Client: My target is a STAS domain-containing protein from Chloroflexota: MSDSESSICLHPNGYIEVIFRGVVRSSRLAELIEEAQRLSEKYSSINVLIDGRNGATSRTARSFSTMMRMGRFPNVTQLIILTTDDPARIDAIRGPGVVTSILTSALGFRPIYTSDEAEARRLAAKK

The starting design is an 81-residue minibinder: SFEALKREQRRLLRELTRDIKQLDDEEARRELLRILREIRRDAKTEDDVAMFIDFMKQLLRAVRKHLRKEARERAARGGGN

Modelled complex:
Amino acid sequence: MSDSESSICLHPNGYIEVIFRGVVRSSRLAELIEEAQRLSEKYSSINVLIDGRNGATSRTARSFSTMMRMGRFPNVTQLIILTTDDPARIDAIRGPGVVTSILTSALGFRPIYTSDEAEARRLAAKK
Amino acid sequence: SFEALKREQRRLLRELTRDIKQLDDEEARRELLRILREIRRDAKTEDDVAMFIDFMKQLLRAVRKHLRKEARERAARGGGN
């Protein structure tokens, strides 16, 4: 699958839905981030769900600076990341480690990672 | 100005690098320094630099808060033994 099949839309349940397909390179990720910003500006508050079960960013495109740009959208209240079950990756990000504690304090938010689609969609739809 | 923002970014990078290296946790030192390198690499426009300056100030406060926590914990261990 190519990353050109990755998509972004406003979901009927009132959140921005980003779906990754294939390996998402930096140029495509930048397009998706810009569109997410444009969509979020229409609302005083909105959540973002990123569905990465059937696609992923390249290592470079997943850089911290890219994530920080998404988290600085003034109207995005929660970022939910739906992934395949990768216990090591999920533990590294969700755990109470020093890195996570410092970054959460500095960012003012913490992305929610889950492999449960129903949970991800429920969290994204939550006001 | 853009040059003034770049000077401020360089100052914050120096201060953060110094303070991050004092963290007890090796993974935290490695990962936070990697993040600073990414910020330097990715800051292309004036808006980018301004955004990263805001984040780096918050990060510096968070790192210093954690350093104080580590110092208190070391004192408690030494005082308990």

Where do they meet?

Consultant: Binder helices 2 and 3 cover a hydrophobic patch formed by target F64, M68, V98, V99, I102, L103 and A106, with polar contacts to target S65 and R69. All structures and effects here are computed predictions, unconfirmed by experiment. Each mutant is compared with the reference, the best design so far.

Client: What does L32M/R41M/D48A do?

Consultant: Binder L32 touches target I102 and L103, R41 has no steady partner, and D48 pairs with target R69. The predicted effect is neutral, so the start remains the reference. M32 moves to target V99 and the salt bridge disappears, suggesting that it is dispensable or its loss is offset.

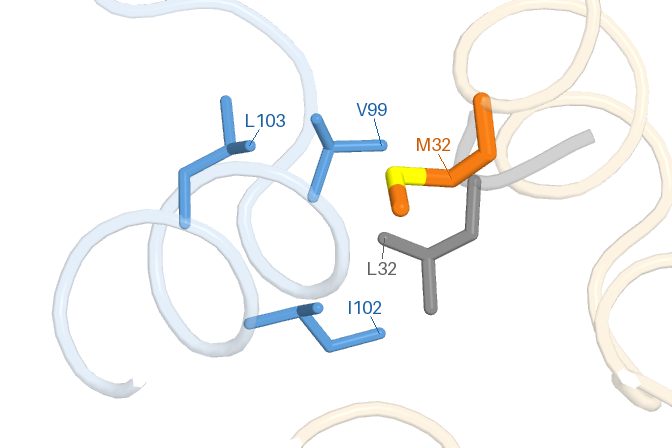
L32M beside target V99, I102 and L103, with the old side chain gray, the new one orange and target residues blue. In every panel, a dashed line is a polar contact in that particular model; only those that persist from model to model count as bonds in the text.

Client: And Q58N, where the glutamine rests on target A106?

Consultant: It ranks about level and is not kept. The shorter amide still reaches A106 and hydrogen-bonds to its backbone, apparently an even trade.

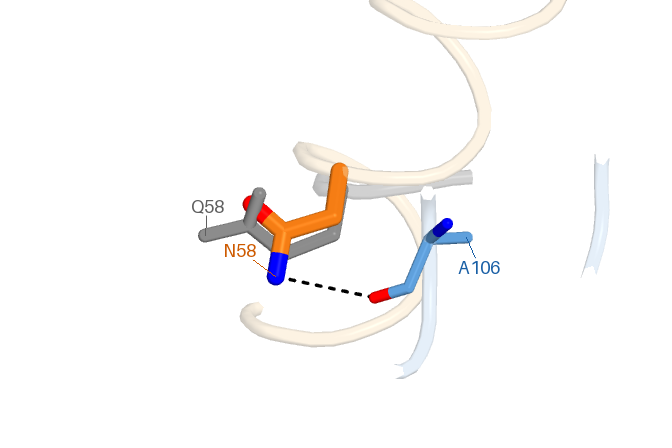
Q58N beside target A106.

Client: How about I35V/E73R?

Consultant: Binder I35 sits against target F64 and L103, while E73 makes no lasting contact. The pair is expected to enhance affinity and becomes the reference. V35 only grazes target T60 and F64, but the binder shifts, bringing its E27 onto target V99 and its E38 into a hydrogen bond with T60. The smaller side chain may let helix 2 settle differently, though neither mutation is tested alone.

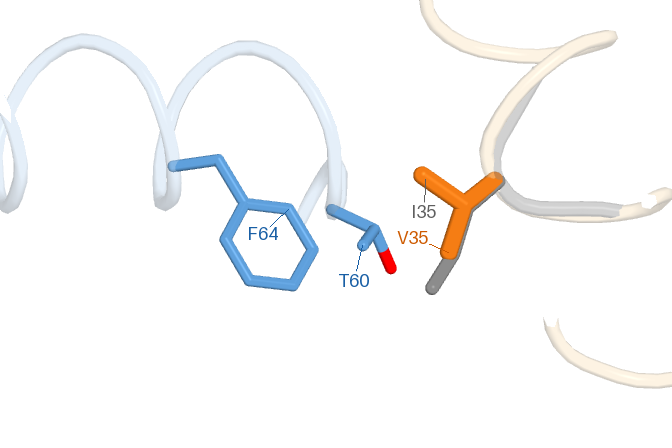
I35V near target T60 and F64, with the old binder laid onto the new pose.

Client: What happens with Q58G/N81Q?

Consultant: Binder Q58 still meets target A106, and the terminal N81 has no stable partner. This mutant ranks lower. Glycine hardly reaches A106, and binder E27 leaves target V99. Lost packing or a more flexible helix could be responsible.

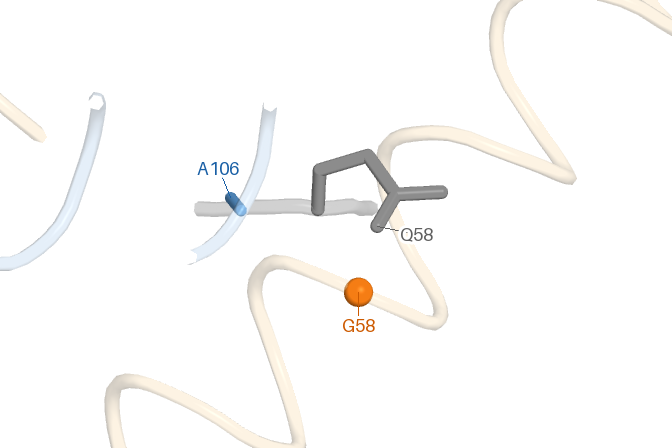
Q58G beside target A106.

Client: And D25G/R41H? Of those two, only D25 has a steady contact, with target V98.

Consultant: That is a predicted loss. Neither new residue holds the target, and as the pose shifts, binder A28 also leaves V98. The loop aspartate may help seat the start of helix 2, although R41H could contribute.

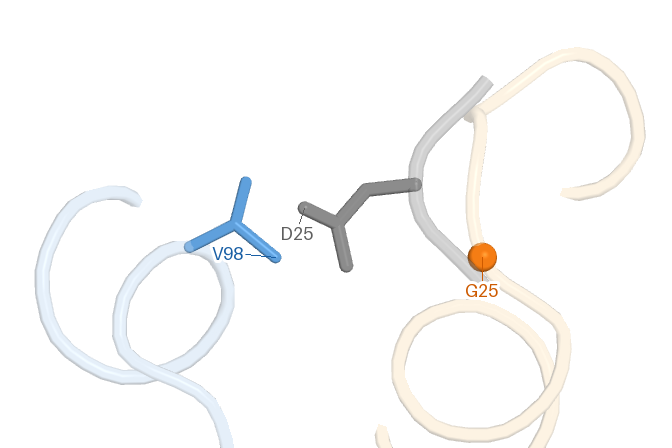
D25G beside target V98.

Client: What about V35N/E38G/Q58E?

Consultant: Binder V35 skims target T60 and F64, E38 hydrogen-bonds to T60, and Q58 lies on target A106. The predicted effect is strongly negative, and the binder cannot be placed reliably. A polar group near the hydrophobic patch and the removal of a hydrogen-bonding side chain are both plausible causes.

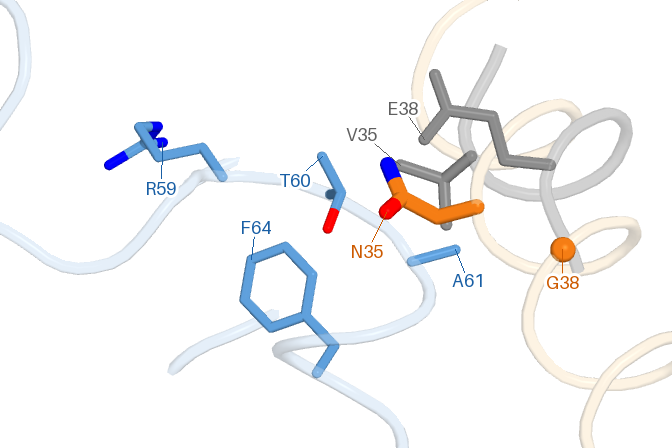
V35N/E38G with target R59, T60, A61 and F64.

Client: What does Q58G do alone, removing the side chain that meets target A106?

Consultant: It is expected to reduce affinity, so the earlier loss does not require N81Q. G58 scarcely touches A106, and the binder shifts, taking its L23 off target I102 and its E27 off target V99. In this reference, the glutamine may help hold the pose.

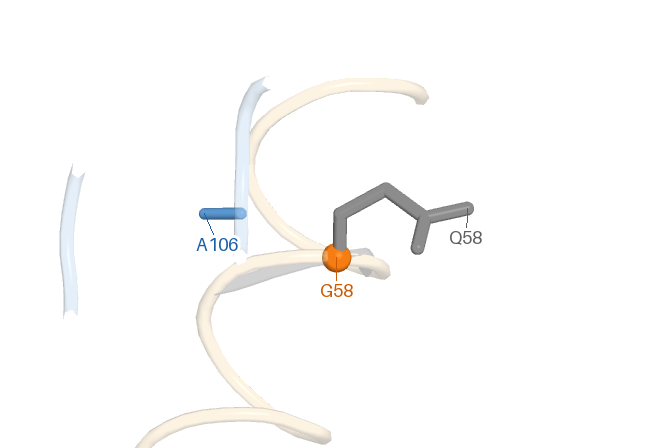
Q58G near target A106, with the old binder superimposed on the new pose.

Client: And D54L? The aspartate only brushes target M68.

Consultant: This mutant is expected to be a weaker binder. Leucine finds no steady partner, and the shifted pose breaks the bond from binder E38 to target T60. Polar contacts return at target S65 and R69, apparently without compensating.

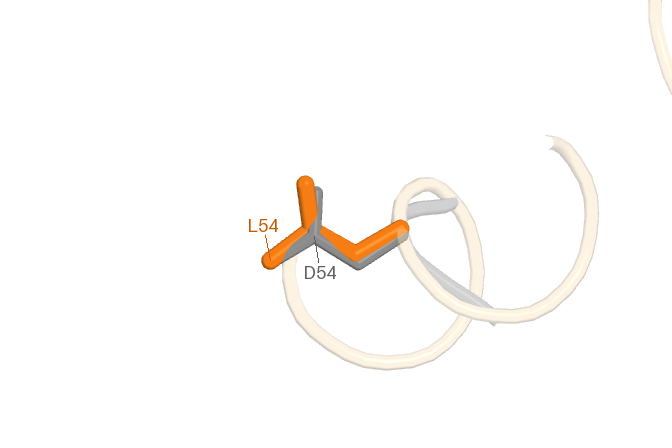
D54L, with the old binder laid onto the new pose and no target residue close enough to draw.

Client: What about Q9F, at a helix 1 position with no steady target contact?

Consultant: It ranks higher and joins I35V/E73R in the reference. F9 makes no lasting contact either. Elsewhere, binder V35 now packs against target A61, while binder R34 and E38 hydrogen-bond to the backbones of target R59 and A61, respectively. The effect seems indirect, and the contacts do not reveal how F9 causes it.

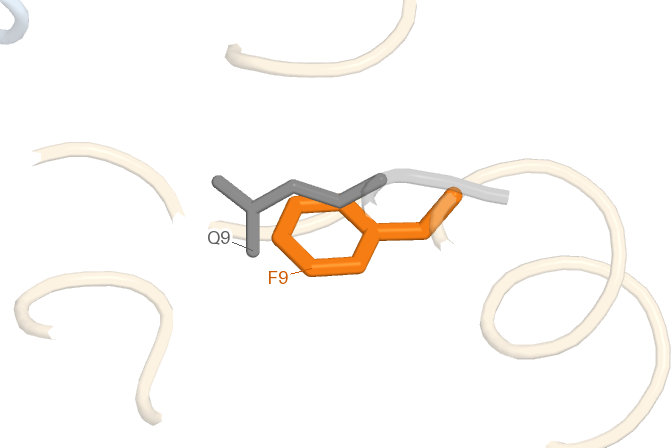
Q9F, with no target residue near enough to show.

Client: How does M51H/A62V fare?

Consultant: Binder M51 lies against target R62 and S65, and binder A62 against target I102, S105 and A106. The predicted loss is large. H51 hydrogen-bonds to S65 but leaves R62, V62 gives up S105, and binder L23 loses I102. A branched valine may crowd a close-fitting spot, but the histidine could matter too.

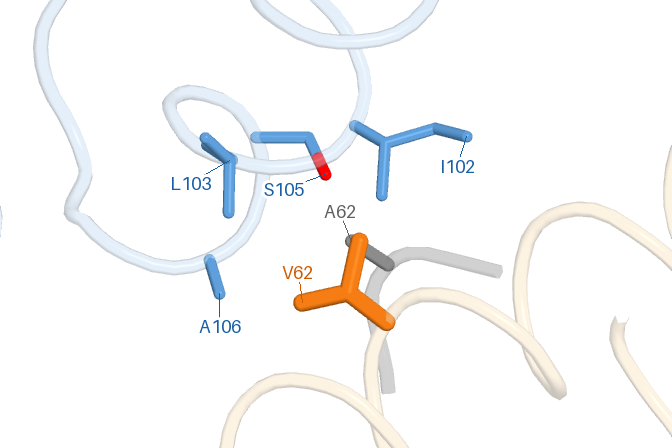
A62V among target I102, L103, S105 and A106.

Client: And E31R/E38R/H66F?

Consultant: Binder E31 touches target V99, E38 holds target T60 and A61, and H66 covers target V98 and I102. The mutant ranks far lower, with no dependable binding arrangement. Turning two acids into arginines near target R59 may create repulsion, while the share of H66F is unknown.

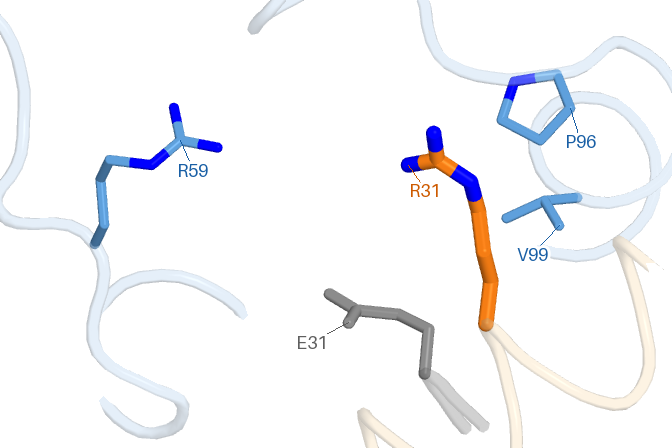
E31R with target R59, P96 and V99.

Client: What does E27I/D42L/Q58M do?

Consultant: Binder E27 grazes target V99, D42 has a backbone hydrogen bond with target R62, and Q58 now touches target M68, R72 and A106. The combination is expected to reduce affinity sharply. I27 finds target G95 and P96, L42 finds target S65, and M58 keeps only A106. Binder V35 and I39 leave target A61, and binder D48 loses its salt bridge to R62. The new hydrophobic contacts seem a poor exchange for these.

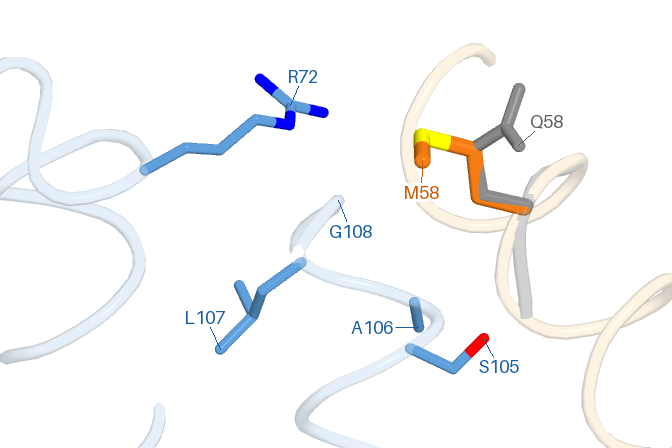
Q58M near target R72, S105, A106, L107 and G108, with the old binder laid onto the new pose.

Client: And Q58G in this reference, where the glutamine reaches target M68, R72 and A106?

Consultant: Predicted affinity is essentially unchanged, and the reference stays. Glycine keeps just a faint touch on A106, and binder D54 leaves M68. The same mutation ranks lower without Q9F, so its cost depends on the background. Perhaps the rearranged helix 2 contacts make Q58 less necessary.

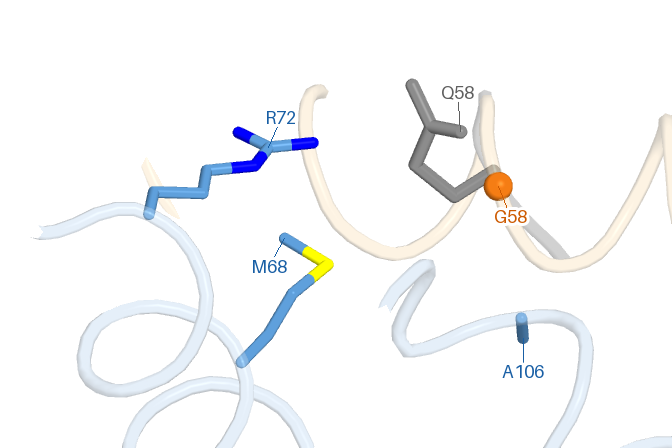
Q58G with target M68, R72 and A106.

Client: What about L23F/V35S? L23 rests on target I102, and V35 on target A61 and F64.

Consultant: It is expected to be a much weaker binder. F23 retains I102 and S35 retains F64, but the pose moves, losing the packing on A61 and the backbone bonds made by binder R34 and E38. As with V35N, a polar residue may suit this spot poorly, though neither is tested by itself.

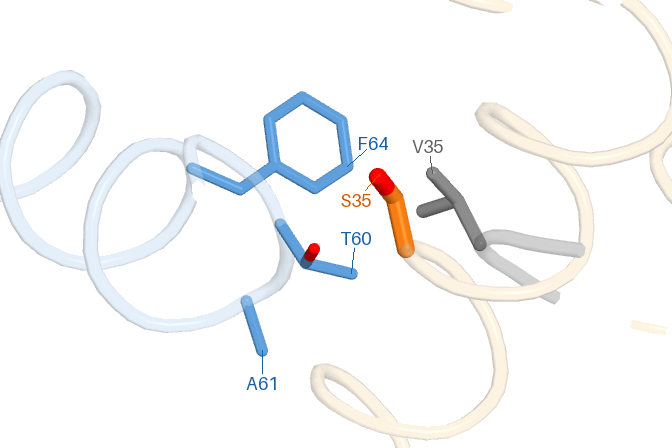
V35S beside target T60, A61 and F64.

Client: And A28Q/E38R? A28 meets target V98, while E38 engages target T60 and the A61 backbone.

Consultant: The predicted effect is heavily negative, and no trustworthy pose emerges. Both mutants carrying E38R behave this way, which fits a preference for an acid at the start of a target helix flanked by arginines. The larger glutamine might also crowd V98.

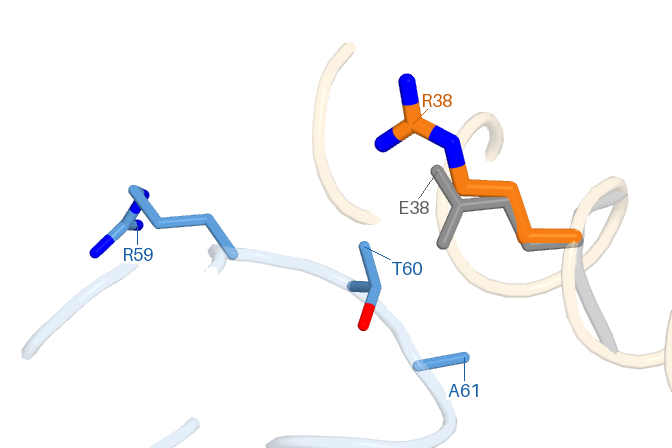
E38R near target R59, T60 and A61, with the mutant laid onto the earlier design's pose.

Client: How about A28G/D42T/H66W?

Consultant: Binder A28 touches target V98, D42 has its backbone bond with target R62, and H66 lies on target V98 and I102. This is a predicted gain, and all three enter the reference. G28 skims target V99, T42 has no steady partner, and W66 spreads over target S101 and I102. Binder Q58 gains a hydrogen bond to target R72, and binder L32 moves from I102 to V99. The broad tryptophan ring may cover the patch better, but the credit cannot be divided.

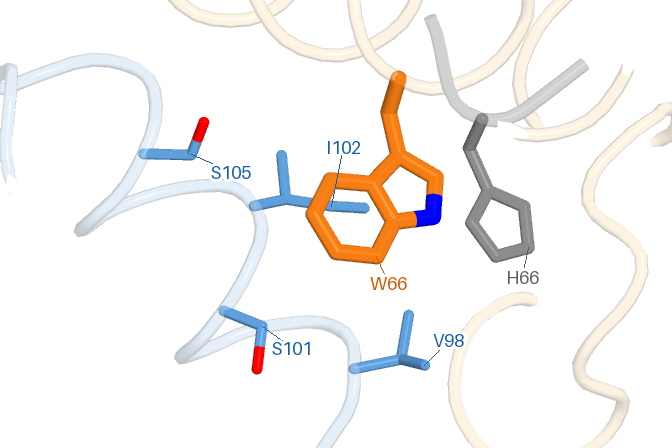
H66W with target V98, S101, I102 and S105.

Client: Which design comes out best overall?

Consultant: Q9F/A28G/I35V/D42T/H66W/E73R ranks far higher than the start and has a confidently predicted interface: SFEALKREFRRLLRELTRDIKQLDDEEGRRELLRVLREIRRTAKTEDDVAMFIDFMKQLLRAVRKWLRKEARRRAARGGGN

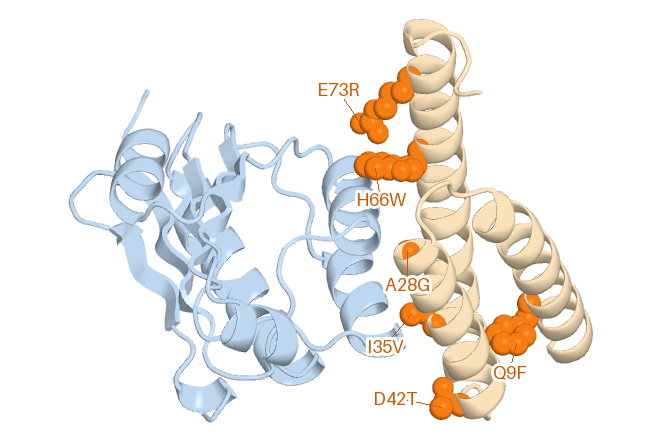
The final complex, with the target pale blue, the binder pale orange and side chains that differ from the start as orange spheres.

Client: So what does this target want from a binder?

Consultant: The predictions favor nonpolar cover across its patch. Binder V35, I39, F52 and F55 cover the stretch containing target A61, F64 and M68, while binder L23, L32 and W66 cover target V99 and I102, with binder D25 against target V98. Position 35 seems to suit a small hydrophobic residue, and 66 accepts a large aromatic one.

Around that core, they favor acids and hydrogen-bonding side chains. Binder E31 and D48 form salt bridges with target R59 and R62, binder R34 and E38 bond to the backbone of target R59 and A61, and binder Q58 reaches target R72. Phenylalanine at binder position 9 is favored despite making no steady contact.

They argue against arginine at binder positions 31 and 38, polar residues at 35, glycine at 25 and extra bulk at 62, although those lessons all come from combined mutations. Leucine at 54 is disfavored by itself, and glycine at 58 is at best neutral.